The target is a putative pterin-4-alpha-carbinolamine dehydratase from an unclassified Streptomyces.

Target sequence: MPSDPLSQKEIEDRLRELPGWAFGDDRIERTYRVGTHRDAGALVAHICAVQDELNHHSELTLGYNTVRLSVNSHDAGDVVTEQDFGLAERVEALAPAHGAS

Starting nanobody, numbered sequentially along the chain: QVQLVETGGGLVQAGGSLRLSCAASGNISSFHAMGWYRQAPGKQRELVAAILSNGKIFYADSVQGRFTISRDNAKNAVYLQMNSLTPEDTAVYFCNAREDLAPGSRRYISYWGQGTQVTVSS

Co-folded model of the target and the binder:
């Protein structure tokens, strides 16, 4: 069941427990830093696998030693929902395996 | 300086159980997240289990139902109960904790333990 849109207050409350993530332009986003370009590529690949598992996908940007995620929920009208936070939390759990900060 | 200290590793026969413990030494107010990661020889490090500060728990598919993570926020400690172990669980297990340095920071300090060896024999 798709989640309902979250209010700005609800989003800000949830972000207090995800200190690397920020809200803007009806999206939540985070940039991870890693040690090497190869590590950034591996992190992207793992995030892609998680996104397919969840059937929920973000805009991913691969930099030299960074990976940026920016996500909202198109099926809820391009706004932030609980599904976006679900993705963020999964990525927070897996990121240390890749040396991401 | 903060150190994470893992205990509880060792040699165990397949089907057996182990309990890993990890506690922070030094002065830290609290960790944003704590978890267990493992690395087998020749393989990439992988998530085993993590607890975020909101209490949500994530397990690797390969350990779901067999491993249980728990955390004691007052002691800045995290535990991993490992049941029904198989040789595929053989790895060095590392404790990780992440500390949020400041409000508005988009970065964490990440602390790693030195690792504890878990070896599961056939």
């Amino acid at each position: 069941m798709p989640s309902d849109p979250l209010s700005q207050k609800e989003i800000e409350d949830r972000l207090r427990e995800l200190p690397g993530w920020a809200f803007g332009d009806d999206r939540i986003e985070r940039t991870y830093r890693v040690g090497t370009h190869r590590d950034a590529g591996a992190l992207v690949a793992h995030i892609c696998a998680v996104q397919d598992e969840l059937n929920h996908h973000s805009e991913l940007t691969l930099g030299y030693n960074t990976v940026r995620l920016s996500v909202n929920s198109h099926d809820a009208g391009d706004v932030v929902t609980e599904q976006d936070f679900g993705l963020a939390e999964r990525v927070e759990a897996l990121a240390p395996a890749h040396g991401a900060s | 300086q903060v150190q994470l200290v893992e205990t509880g590793g060792g040699l165990v026969q397949a089907g057996g159980s182990l309990r890993l413990s990890c506690a922070a030494s030094g002065n830290i107010s609290s960790f944003h997240a704590m978890g267990w990661y493992r690395q087998a020889p020749g393989k990439q490090r992988e998530l085993v289990a993590a607890i975020l500060s909101n209490g949500k728990i994530f397990y690797a598919d390969s350990v779901q139902g067999r491993f249980t993570i728990s955390r004691d926020n007052a002691k800045n400690a995290v535990y991993l109960q490992m049941n029904s172990l198989t040789p595929e669980d053989t790895a060095v297990y590392f404790c990780n904790a992440r500390e949020d340095l400041a409000p508005g920071s988009r970065r964490y300090i990440s602390y790693w333990g030195q690792g504890t060896q878990v070896t599961v024999s056939s």

All structures and outcomes here were computed, and no measurement confirmed whether a mutation helped or hindered binding.

The first trial made the mutation A50Y in the binder's CDR2, where the alanine rested against A93 on a target helix. The change was predicted to be severely damaging. No reliable binding pose emerged, probably because a tyrosine ring could not fit where two methyl groups had met. The starting sequence remained the working design.

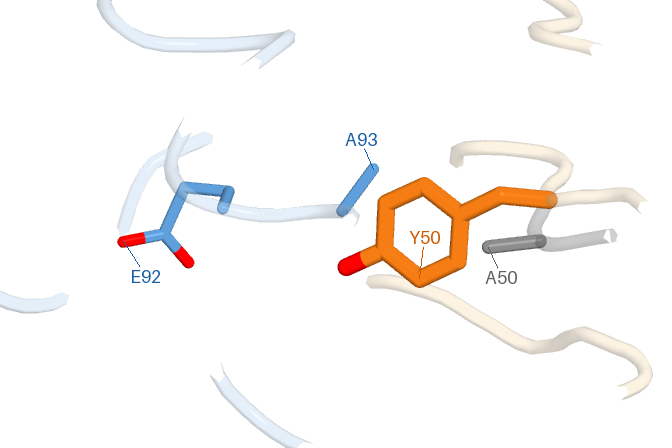
A50Y beside target E92 and A93, with the old side chain in gray, the new one in orange and target residues in blue. The close-ups each come from a single predicted structure, whose polar contacts are dashed; the text goes by what most predictions agree on, which may be fewer bonds.

The second trial tested L52F, also in CDR2. The leucine lay against target E89 and E92. This variant came out far behind in the prediction and could not be placed on the target with confidence. The rigid ring may have been a poor match for the space along the glutamate side chains.

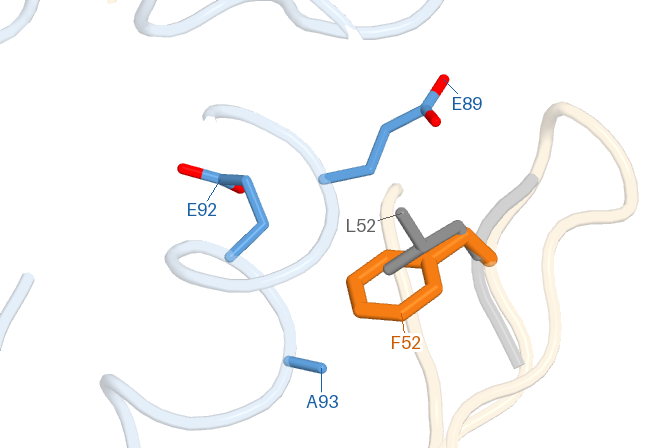
L52F, overlaid on the working design's pose, with target E89, E92 and A93.

With A50M, the third trial replaced the alanine facing target A93 with a flexible side chain. Methionine was predicted to be damaging. The binder adopted a different pose, in which M50 touched target G77 and V79. Like the tyrosine result, this suggested that the original arrangement had room only for a small residue here.

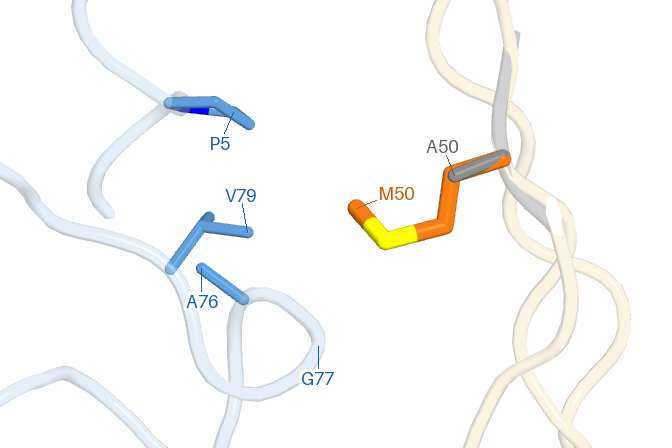
A50M with target P5, A76, G77 and V79, the earlier binder overlaid on the variant's pose.

The fourth trial moved to CDR3 with N96Q, lengthening an asparagine that packed against target P96. The variant fell far behind in the prediction, with no dependable pose. Since the amide was retained, the likely difficulty was the extra methylene group in a close fit.

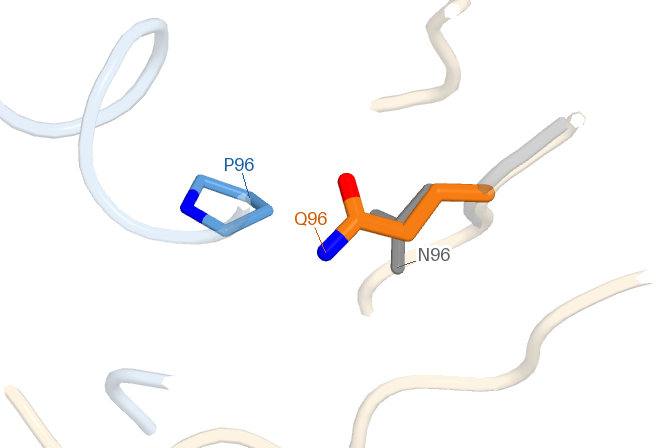
N96Q, overlaid on the working design's pose, with target P96.

In the fifth trial, L52K put a positive charge in place of the leucine touching target E89 and E92. The mutation was predicted to be highly damaging, and the complex was not confidently modelled. Lysine might seem a natural partner for glutamates, but the leucine was probably valuable for covering their hydrocarbon portions.

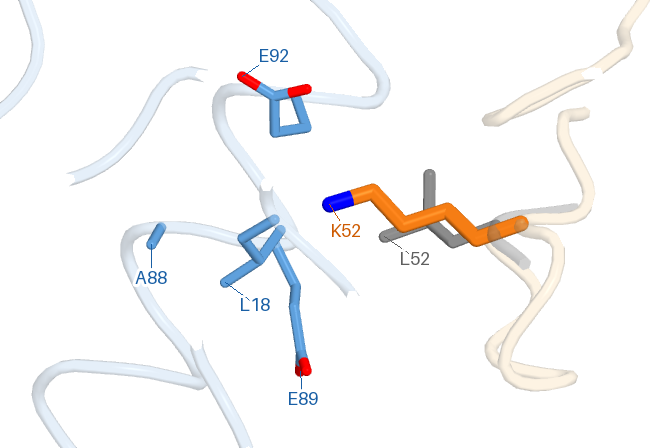
L52K, overlaid on the working design's pose, with target L18, A88, E89 and E92.

The sixth trial enlarged an aromatic residue in CDR3 with Y108W. The tyrosine had contacted target P19 and R30. Tryptophan was predicted to be tolerated, finishing about level with the working design. It touched target R30, Y32, E92, A95, P96, A100 and S101 and hydrogen-bonded to the A100 backbone, but binder R98 lost its salt bridge to target E92. The gains and the loss may have cancelled, and the mutation was not kept.

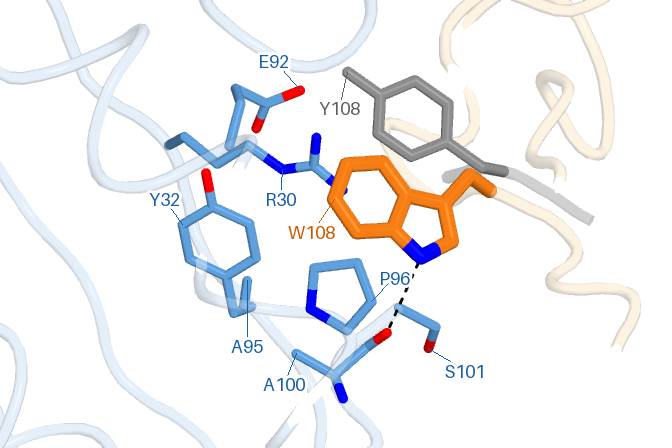
Y108W among target R30, Y32, E92, A95, P96, A100 and S101.

N96D, in the seventh trial, exchanged the amide lying against target P96 for a carboxylate of similar size. The predicted damage was large, and no credible pose was found. Burying a charge against proline was probably costly. Together with N96Q, this suggested that both length and neutrality mattered.

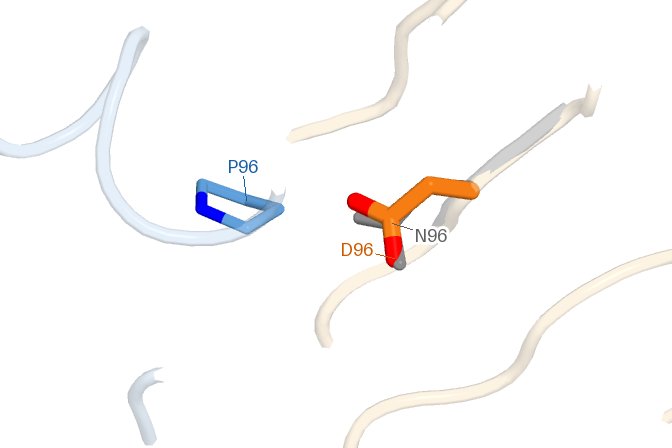
N96D, overlaid on the working design's pose, with target P96.

The eighth trial, L52I, swapped the leucine beside target E89 and E92 for its isomer. Isoleucine came out far behind in the prediction, leaving the pose uncertain. Size and hydrophobicity had hardly changed, so branching closer to the backbone was the likely problem.

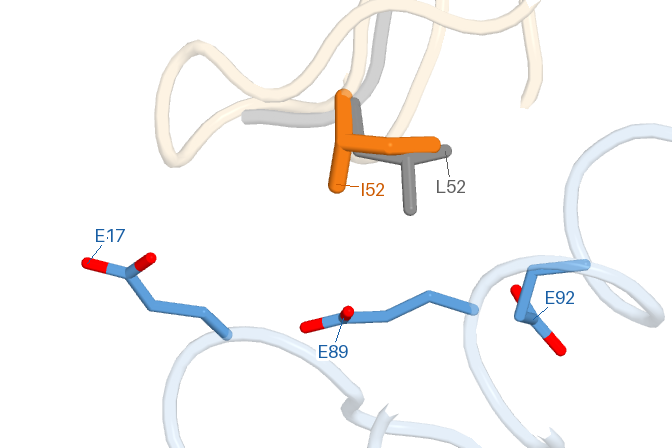
L52I, overlaid on the working design's pose, with target E17, E89 and E92.

The ninth trial offered target E89 and E92 a broad indole ring in place of the same leucine, through L52W. This was predicted to be very damaging and yielded no trustworthy pose. Aromatic, charged and differently branched replacements had all fared alike, implying a need for leucine's particular shape.

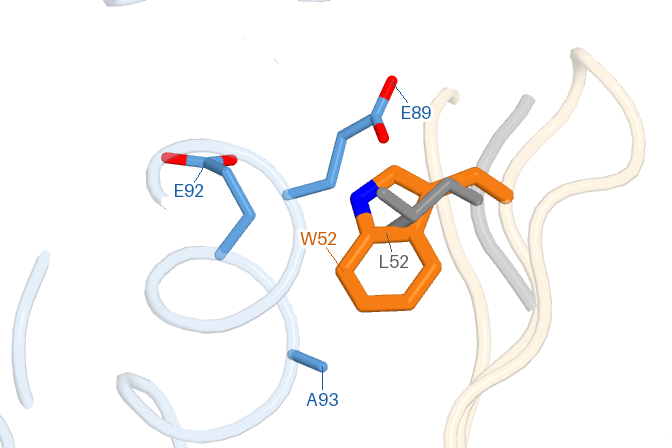
L52W, overlaid on the working design's pose, with target E89, E92 and A93.

The tenth trial introduced D100Y in CDR3, where the aspartate touched P19 in a target loop. The mutation was predicted to be advantageous and entered the working design. The tyrosine packed against target P19 and G20 and hydrogen-bonded to the G20 backbone. Nearby, binder R106 gained a backbone hydrogen bond with target R30, binder R107 reached target S101, and binder Y108 bonded to the backbone of target A100. An aromatic ring probably suited the proline and glycine surface better than a carboxylate, and may have helped to settle CDR3.

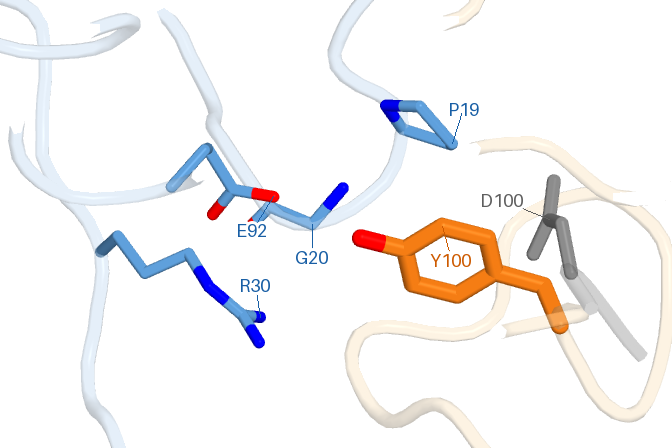
D100Y with target P19, G20, R30 and E92.

The eleventh trial tested R106H on this new background. The CDR3 arginine formed a salt bridge with target E29 and hydrogen bonds with target G20 and R30. Histidine came out behind in the prediction. It only grazed target P19, G20 and R30, and although binder R45 now met target A97, binder Y100 and R107 lost their packing against target G20 and S101, respectively. A shorter, mostly neutral side chain probably could not replace arginine's reach and charge.

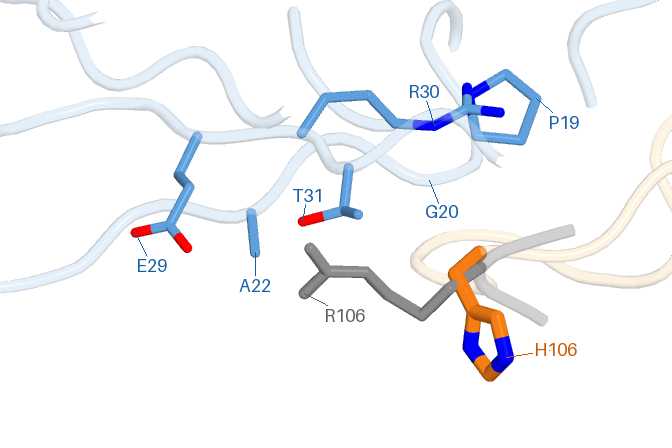
R106H with target P19, G20, A22, E29, R30 and T31.

In the twelfth trial, Y108L replaced a tyrosine that now lay against target A100 and S101 and bonded to the A100 backbone. The prediction placed this variant far behind. Leucine merely brushed target R30 and E92. Binder R106 lost its hydrogen bonds to target G20 and R30, and binder R107 left target S101, while binder N54 gained a hydrogen bond to target E17. Leucine apparently gave up the ring's contacts without offering its charged neighbours anything in return.

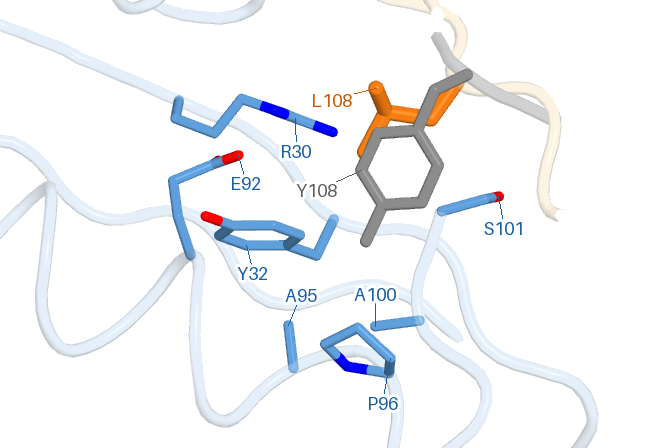
Y108L among target R30, Y32, E92, A95, P96, A100 and S101.

The thirteenth trial made the mutation F58E in CDR2, where the phenylalanine covered target E89, R90 and A93. Glutamate was predicted to be severely damaging, and no convincing pose remained. Pairing with R90 was conceivable, but losing the ring and placing a negative charge near E89 probably outweighed it.

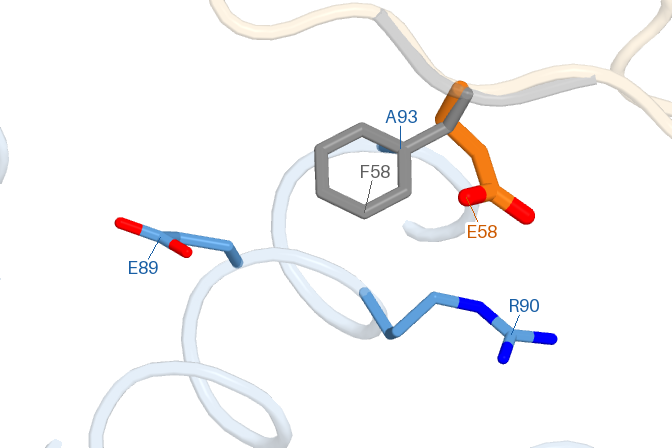
F58E, overlaid on the working design's pose, with target E89, R90 and A93.

R107K, the fourteenth trial, kept the charge of a CDR3 arginine that touched target S101. It was predicted to be damaging. Lysine made no lasting contact with the target. Binder Y100 lost its packing on target G20, binder R106 its bond to target R30, and binder Y108 its bond to target A100, though Y108 picked up target P19. The arginine may therefore have helped to hold the loop in shape.

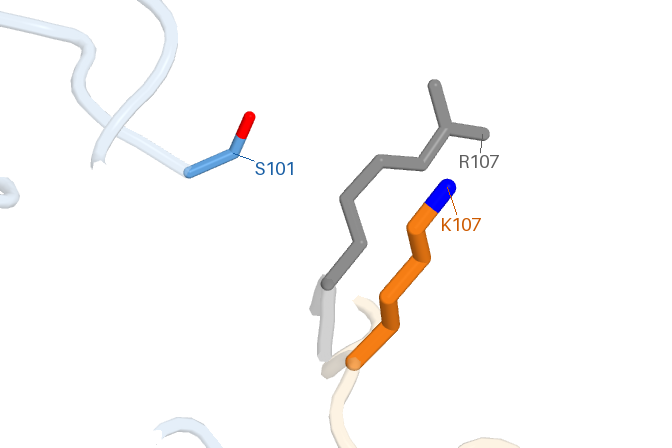
R107K beside target S101.

The fifteenth trial examined K56H in CDR2. The lysine packed against target E89 and formed a salt bridge with it, but also sat near the like charge of target R14. Histidine was predicted to be tolerated, with essentially no change. It preserved the packing and hydrogen-bonded to E89, so the lost salt bridge was perhaps offset by reduced repulsion. The working design retained lysine.

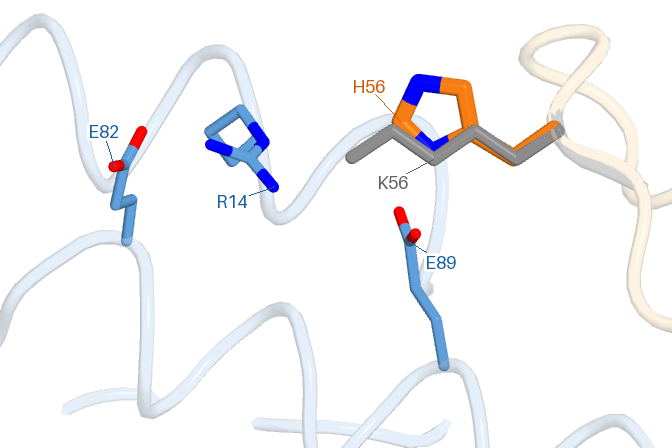
K56H with target R14, E82 and E89.

The sixteenth trial substituted proline for that lysine, the partner of target E89. K56P came out far behind in the prediction and had no well-defined pose. Unlike lysine or histidine, proline could not donate a hydrogen bond, and it may also have distorted the CDR2 backbone.

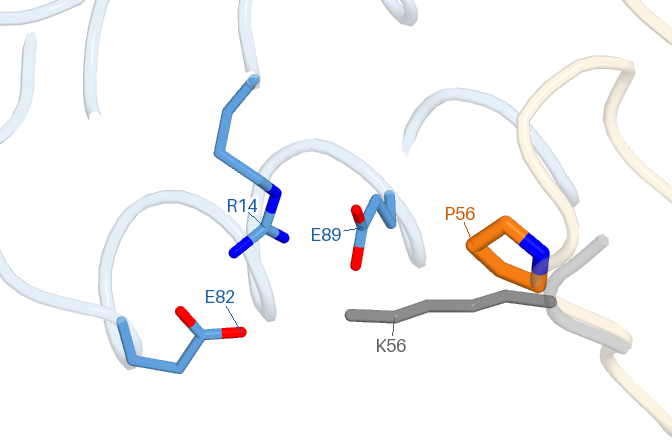
K56P, overlaid on the working design's pose, with target R14, E82 and E89.

In the seventeenth trial, Y108D put a small acid in place of the tyrosine contacting target A100 and S101. The variant came out ahead in the prediction and became the working design. Aspartate formed a salt bridge with target R30, despite lying close to the like charge of target E92. Binder R106 and R107 lost the same contacts as they had with Y108L, so those losses alone could not explain either outcome. The likely distinction was the charge pair, which neither leucine nor the aromatic residues could provide.

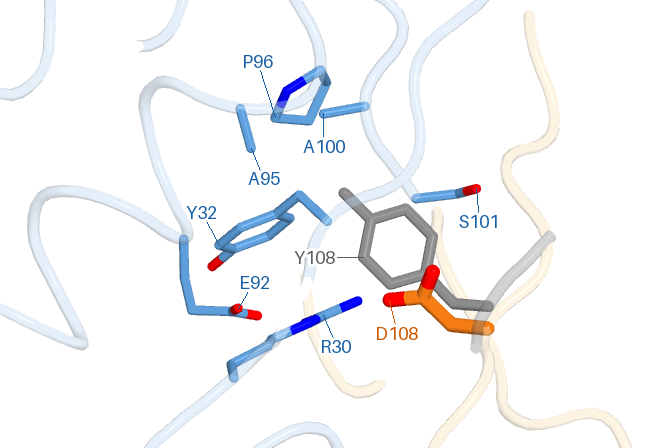
Y108D among target R30, Y32, E92, A95, P96, A100 and S101.

The eighteenth trial tested R98L in CDR3. The arginine formed a salt bridge with target E92, hydrogen-bonded to its backbone and packed against target P96. Leucine was predicted to be highly damaging, with no reliable placement of the binder. It could supply neither polar interaction, and removing the positive charge may also have worsened repulsion between binder D108 and target E92.

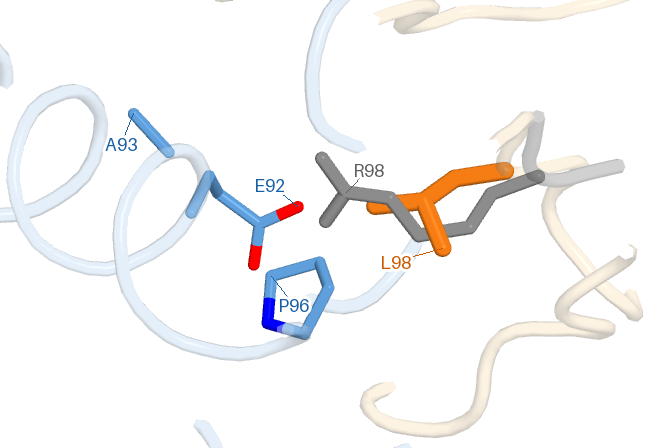
R98L, overlaid on the working design's pose, with target E92, A93 and P96.

The nineteenth trial, F58P, replaced the ring lying across target E89, R90 and A93. The prediction put it far behind. Proline had no consistent target contact and the pose shifted, separating binder A50 from target A93 and breaking the salt bridge between binder K56 and target E89. As with F58E, the result suggested that the aromatic ring helped to seat CDR2 on the helix.

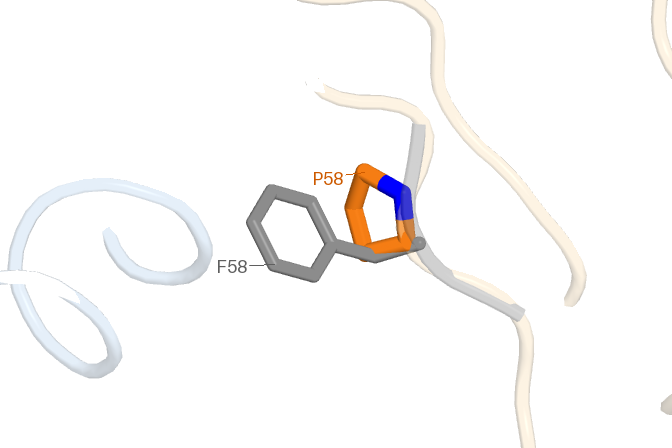
F58P, with the earlier binder overlaid on the variant's pose.

The best design carried D100Y and Y108D. It came out far ahead of the starting sequence in the prediction, with a confidently modelled interface.

Final sequence: QVQLVETGGGLVQAGGSLRLSCAASGNISSFHAMGWYRQAPGKQRELVAAILSNGKIFYADSVQGRFTISRDNAKNAVYLQMNSLTPEDTAVYFCNAREYLAPGSRRDISYWGQGTQVTVSS

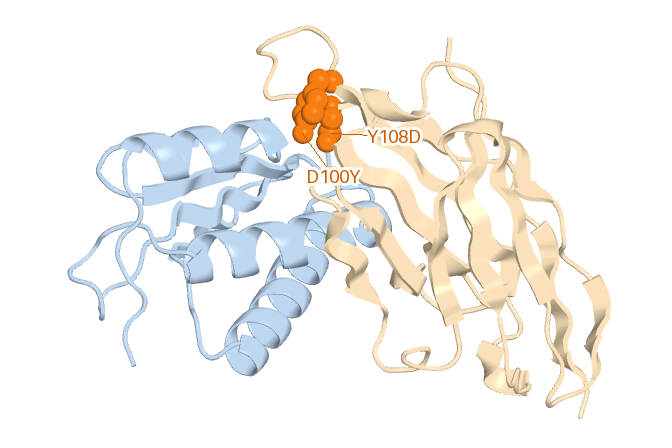
The final complex, with the target in pale blue, the binder in pale orange and the side chains that differ from the start as orange spheres.

Against this target, the predictions favored a close fit along the helix running from E89 to A97. On the binder, that meant a small residue at 50, leucine at 52, an aromatic ring at 58 and a short, neutral amide at 96. R98 supplied a positive partner for target E92, while position 56 accepted either lysine or histidine as a polar partner for target E89. Binder framework residues Y37, L47 and W112 also contacted this helix but were never varied.

The predicted gains lay beside the helix, where CDR3 met a target loop and strand. There the models preferred tyrosine at binder position 100 against target P19, an acid at 108 opposite target R30, and arginines at 106 and 107, the former paired with target E29. They disfavored added bulk at 50, any tested replacement at 52 or 96, proline at 56 or 58, an acid at 58, and leucine in place of the charged residues at 98 and 108.